Side-chain swaps in an antibody Fv against a multi-ubiquitin domain-containing protein

The target was a multi-ubiquitin domain-containing protein from Sulfurimonadaceae.

Target sequence: MSQDHVKGHLDDAPGQNKEYSIVINGVQVVVDQHKLCYKDILQLQNLPYDANNPYIVKYDRGHGNAEGSMDPSDCIPIKDGMVFNVTPTNKS

Starting Fv, with heavy chain (HC) and light chain (LC) each numbered sequentially: VH: EVQLQQSGAELVKPGASVKLSCTASGFTDTSYKMHWVKQRPEQGLEWIGRIDTGDGILKYDPKFQGKATITADTSSNSAYLQLSSLTSEDTAVYYCSRDSDDIILPYWGQGTLVTVSA VL: DIQMTQSPSSLSASLGGKVTITCKASQDIYSWLAWYQHKPGKGPRLLIHYASRLQPGIPSRFSGSGSGRDYSFSISNLEPEDIATYYCLQRYGPQTFGGGTKLEIK

Here is the predicted structure of the unmutated complex.
Amino acid sequence: MSQDHVKGHLDDAPGQNKEYSIVINGVQVVVDQHKLCYKDILQLQNLPYDANNPYIVKYDRGHGNAEGSMDPSDCIPIKDGMVFNVTPTNKS
Amino acid sequence: EVQLQQSGAELVKPGASVKLSCTASGFTDTSYKMHWVKQRPEQGLEWIGRIDTGDGILKYDPKFQGKATITADTSSNSAYLQLSSLTSEDTAVYYCSRDSDDIILPYWGQGTLVTVSA
Amino acid sequence: DIQMTQSPSSLSASLGGKVTITCKASQDIYSWLAWYQHKPGKGPRLLIHYASRLQPGIPSRFSGSGSGRDYSFSISNLEPEDIATYYCLQRYGPQTFGGGTKLEIK
């Protein structure tokens, strides 16, 4: 009847959830989502997502050593050791 | 220094397909987002979609779903726009454009004219 | 989808004058907005990003302002090279351009 111990990536599935260790602005953060969106990164830093002071979110060491930036509508898959840098756009 | 060079003008018949190319040079071999933009004669700019060349993730404007297919080939530093089932509405100049770090679309190709004529 | 209503669709102004172009978004875009200059036969040129930040190399007679849904772009001391079509672009959601403003100089 139930799908116990089946390995998968279902949201809120009970049992063993993989945790990911990432770095945001030099600080280690543990998350249990396999995908994070722009707003999730800001929330983890207690930064406003919807203020008229946009934040730049850059990442490094993604899947396939991907690196780049996230727009507010972006979500990317998470892997251990990913690095995020969050800075306000009003800094030179 | 990044430069985007687009393929030459195309004259094609209705119902055919065409594949346009955009080749980047002067950059380090990293992931970036390559965008495609359409401009019909005497009309404004329309965003078609983009590909993230690092992980292959695509986004399209819904108006171009089924019309446009965006691909990339990292080995040739190229991105492609394929247009299918061409009609006169597809006659336009097509631009590629690249994001850079924290700057919104600073780099643009020269444009490729596609003319769909019987 | 976020719609950008750009006004006016065309302008005519004198050399040395000032013009202002506006873009109104269908929802708040929190300064995720850029302004481009487009001339025939060339790719668009980025002038301003994040609503008000002037791109390096762009003359200071170009400026942008605004927040929320309402954004403005101005050119002062108009020069002949400013004859072009100008577009806003939002990136808070999937990108959409404003309809464009064709600038003529008398």

All complexes were modeled and all binding outcomes predicted from them, with nothing measured.

The first mutant was HC D55V in CDR-H2, where the aspartate only grazed target P77. The swap was predicted to enhance affinity over the starting design. Valine packed against target Y59 and I76, a hydrophobic patch that probably suited it better than a carboxylate. This mutant became the baseline.

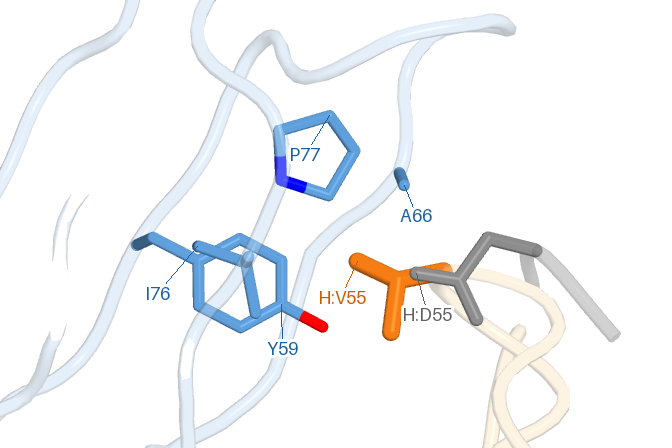
HC D55V with target Y59, A66, I76 and P77, showing the old side chain in gray, the new one in orange and target residues in blue. Dashes in these pictures mark polar contacts in a single prediction; the discussion ignores those that don't recur across predictions.

LC W32Y replaced a CDR-L1 tryptophan that lay against target Y38, P54 and P72. It reduced predicted binding relative to the baseline and was dropped. Tyrosine hydrogen-bonded to target Y38 and contacted Y49, P54 and P72, but its smaller ring may have covered the prolines less well.

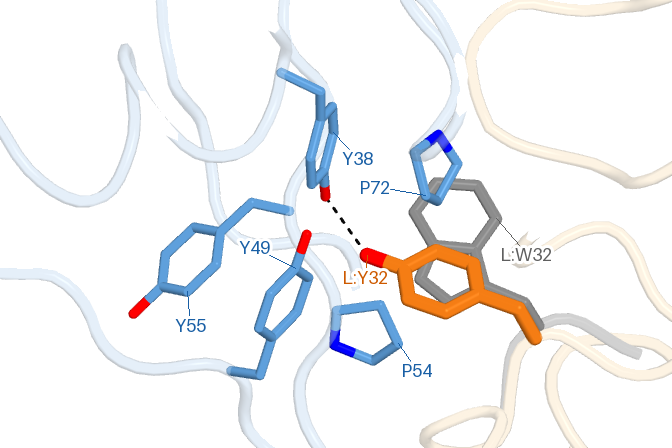
LC W32Y with target Y38, Y49, P54, Y55 and P72.

LC Y50R changed a CDR-L2 tyrosine resting on target P54 and T89. It lost heavily to the baseline on predicted binding and was set aside. The complex could not be modeled reliably, so loss of the ring's packing was only a tentative explanation.

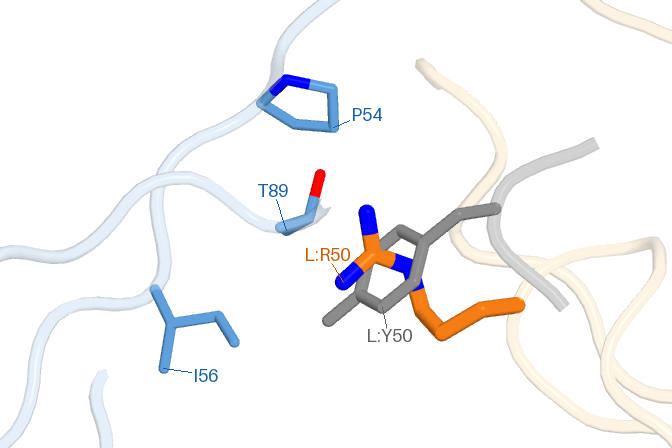
LC Y50R with target P54, I56 and T89.

HC T30N swapped a CDR-H1 threonine that hydrogen-bonded to target E67. The prediction came back about equivalent to the baseline, and threonine stayed. Asparagine merely brushed target E67, suggesting that the hydrogen bond had been worth little.

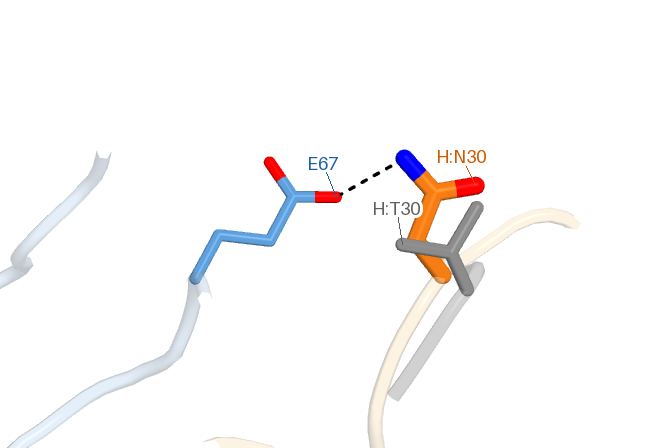
HC T30N with target E67.

LC S31G removed a CDR-L1 side chain in faint contact with target P54. The mutant was expected to bind about as tightly as the baseline and was not kept. Glycine just reached target A51, and the serine side chain appeared dispensable.

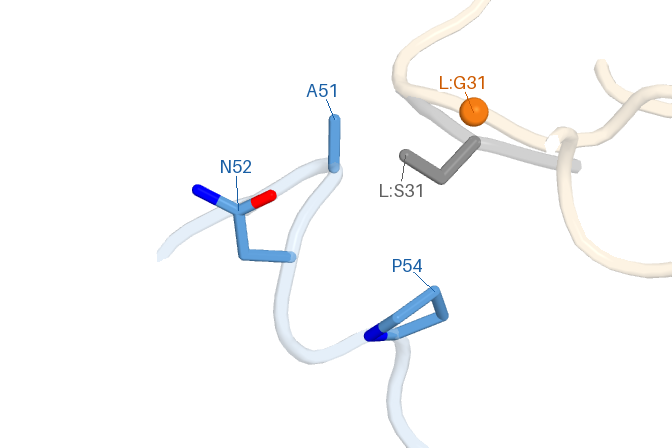
LC S31G with target A51, N52 and P54.

HC L105M altered a CDR-H3 leucine with no persistent target contact. The swap was computed to stabilize the complex, making HC D55V + HC L105M the baseline. Methionine had no lasting contact either, but LC Q95 gained a hydrogen bond to target D71, while LC R91 stopped packing against that residue and kept its salt bridge. The benefit was probably indirect, perhaps through a shift in the neighboring loops.

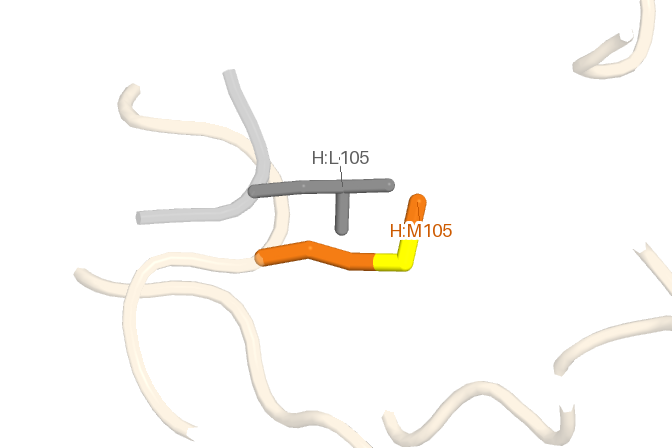
HC L105M, with no target residue near enough to draw.

HC R50H replaced a CDR-H2 arginine salt-bridged to target D71 and D74. It was predicted to roughly preserve affinity, and arginine was retained. Histidine made no consistent target contact, and HC K33 and HC D101 lost their hydrogen bonds to target S69. HC K33 gained a salt bridge to target D71, but the contacts did not clearly explain why the losses were tolerated.

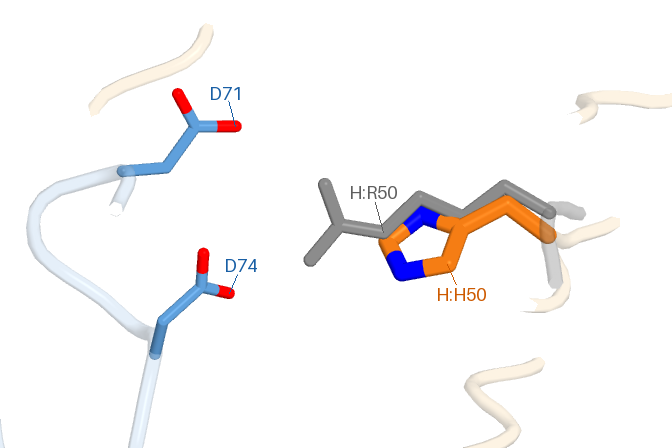
HC R50H with target D71 and D74.

HC S31F changed a CDR-H1 serine that sat against target E67 and hydrogen-bonded to its backbone. It did essentially nothing to modeled binding, so the baseline stood. Phenylalanine lay along target N65, A66 and E67, and HC K33 bridged to target D71. The added contacts may have offset the missing hydrogen bond.

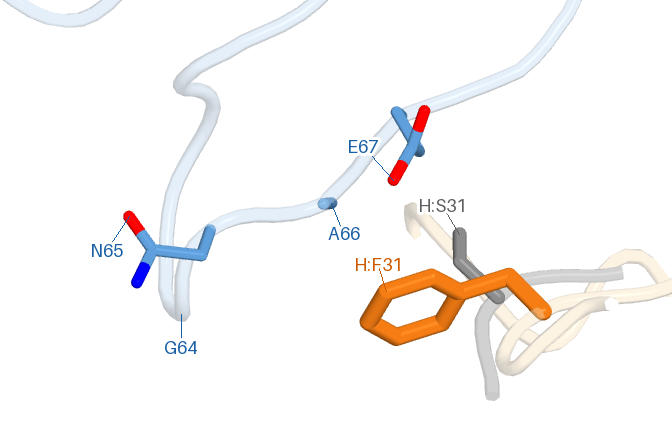
HC S31F with target G64, N65, A66 and E67.

HC D52N neutralized a CDR-H2 aspartate that lightly touched target Y59. It trailed the baseline by a wide margin in predicted binding and was discarded. Asparagine hydrogen-bonded to target Y59 and HC K33 paired with target D71, but HC V55 lost its packing on target I76 and LC Q95 its bond to target D71. The aspartate's charge may have helped hold the loop in place.

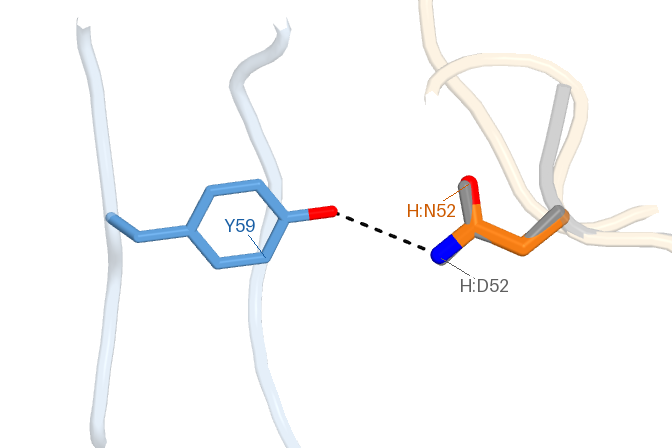
HC D52N with target Y59.

HC R50Y revisited the arginine bridging target D71 and D74. The prediction came back worse than the baseline, which was kept. Tyrosine offered only a hydrogen bond to target D74. HC D99 came near the like-charged target D71, HC D101 lost its salt bridge to target K58, and CDR-L1 contacts shifted. Since histidine had been tolerated, these wider changes may have mattered beyond the lost charge.

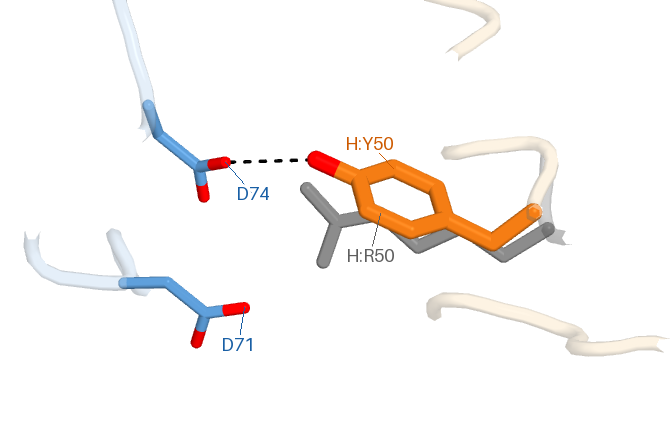
HC R50Y with target D71 and D74.

LC R91N exchanged a CDR-L3 arginine that formed a salt bridge with target D71. The mutant was expected to bind more weakly than the baseline and was dropped. Asparagine only skimmed target D71 and P72, and LC Q95 lost its bond to target D71. New packing there by LC W32 apparently could not replace the charge pair.

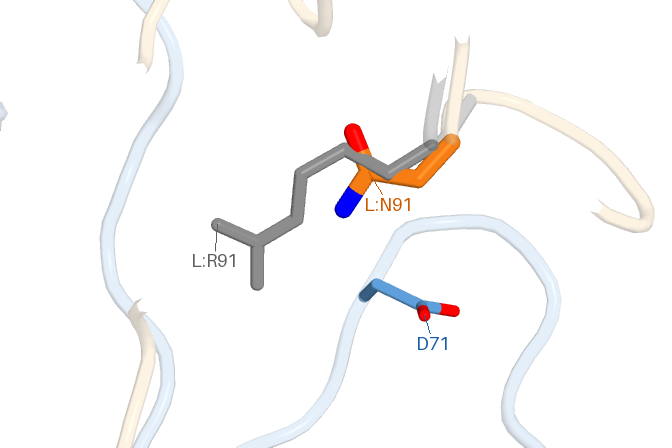
LC R91N with target D71.

LC Y50H returned to the tyrosine covering target P54 and T89. It was computed to destabilize the complex greatly relative to the baseline and was not kept. Histidine held target T89 but not P54, and framework residues LC S67 and LC G68 lost contact with target N52, although HC K33 and LC R91 gained contacts with target D71. Together with the arginine result, this suggested a need for a large, uncharged aromatic ring over the proline.

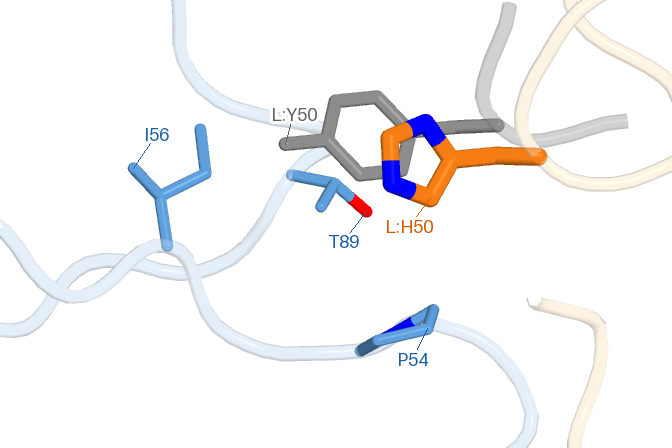
LC Y50H with target P54, I56 and T89.

HC R50G removed the side chain that paired with target D71 and D74. It was predicted to lower affinity, and the baseline stayed. Glycine made no stable target contact, HC D52 approached the like-charged target D74, and hydrogen bonds from HC K59 to the target S73 backbone and from LC Q95 to target D71 disappeared. HC K33 again bridged to target D71, so that bridge alone could not explain the tolerance for histidine. Both glycine and tyrosine left a binder acid near a target acid, making repulsion a plausible shared cause.

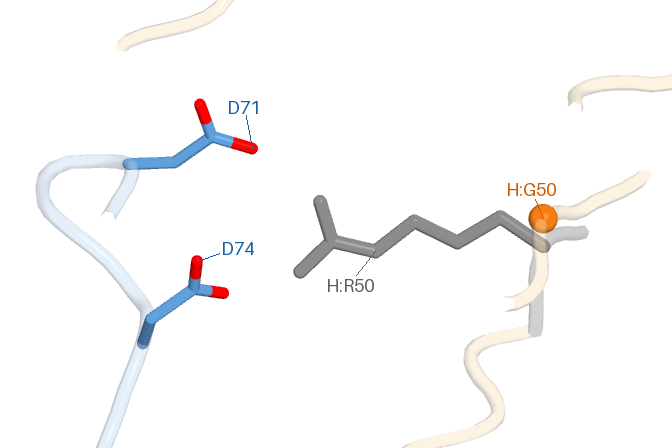
HC R50G with target D71 and D74.

LC S31N replaced a serine that, in this baseline, hydrogen-bonded to target N52 and leaned on P54. It left predicted binding essentially unchanged and was not adopted. Asparagine bonded to the backbone of target N52 and packed against N52 and P54. As with glycine, the position seemed permissive.

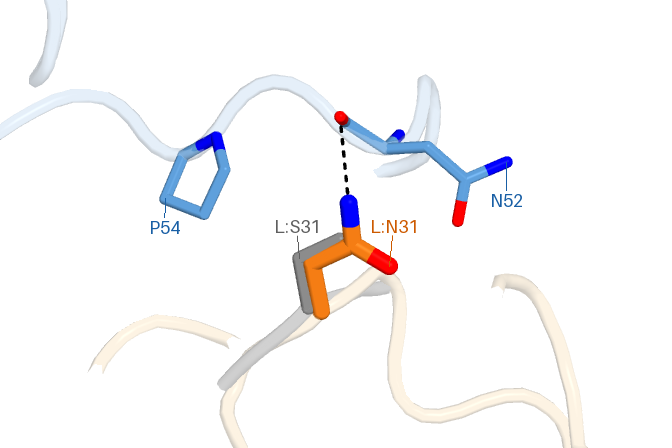
LC S31N with target N52 and P54.

HC D29E lengthened a CDR-H1 acid lying near the similarly charged target E67. It roughly tied with the baseline on predicted binding, so aspartate stayed. Glutamate had no sustained target contact, implying that any repulsion it relieved had been minor.

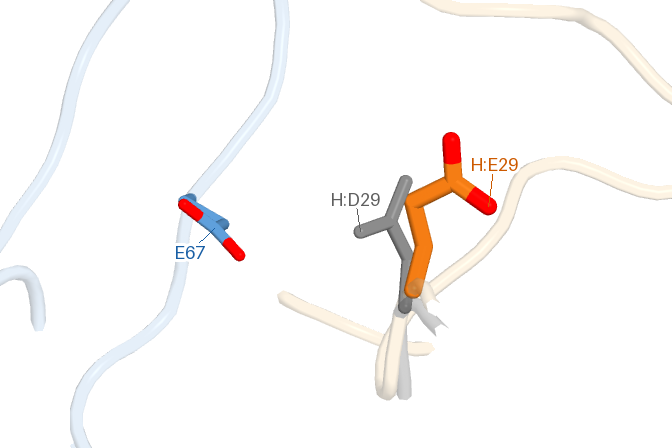
HC D29E with target E67.

The best design was HC D55V + HC L105M, with a confidently modeled interface and far better predicted binding than the start.

Final sequence: VH: EVQLQQSGAELVKPGASVKLSCTASGFTDTSYKMHWVKQRPEQGLEWIGRIDTGVGILKYDPKFQGKATITADTSSNSAYLQLSSLTSEDTAVYYCSRDSDDIIMPYWGQGTLVTVSA VL: DIQMTQSPSSLSASLGGKVTITCKASQDIYSWLAWYQHKPGKGPRLLIHYASRLQPGIPSRFSGSGSGRDYSFSISNLEPEDIATYYCLQRYGPQTFGGGTKLEIK

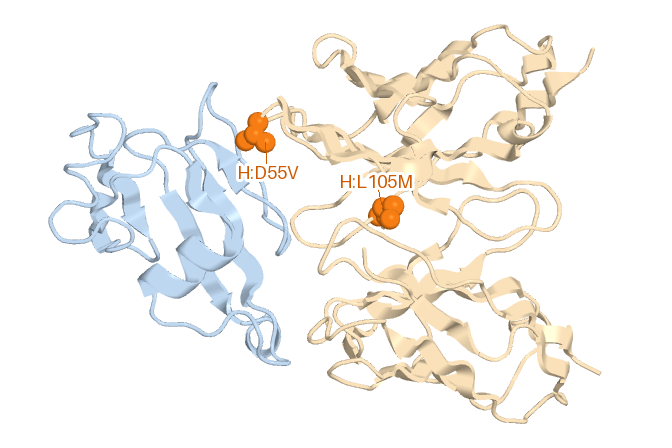
The whole final complex, with the target in pale blue, the binder in pale orange and the HC V55 and HC M105 side chains as orange spheres.

Overall, the predictions favored large aromatics around target P54, namely tryptophan at LC 32 and tyrosine at LC 50, and a nonpolar valine at HC 55 against target Y59, I76 and P77. They favored basic residues facing target D71 and D74, supplied by LC R91, HC R50, HC K33 and HC K59, although the lysines were never swapped and histidine was tolerated at HC 50. Aspartate at HC 52 and methionine at HC 105 were preferred, probably for indirect structural reasons, while HC 29, HC 30, HC 31 and LC 31 were indifferent to the swaps tried. The predictions argued most strongly against arginine or histidine at LC 50 and asparagine at HC 52, and also against tyrosine at LC 32, asparagine at LC 91, and tyrosine or glycine at HC 50.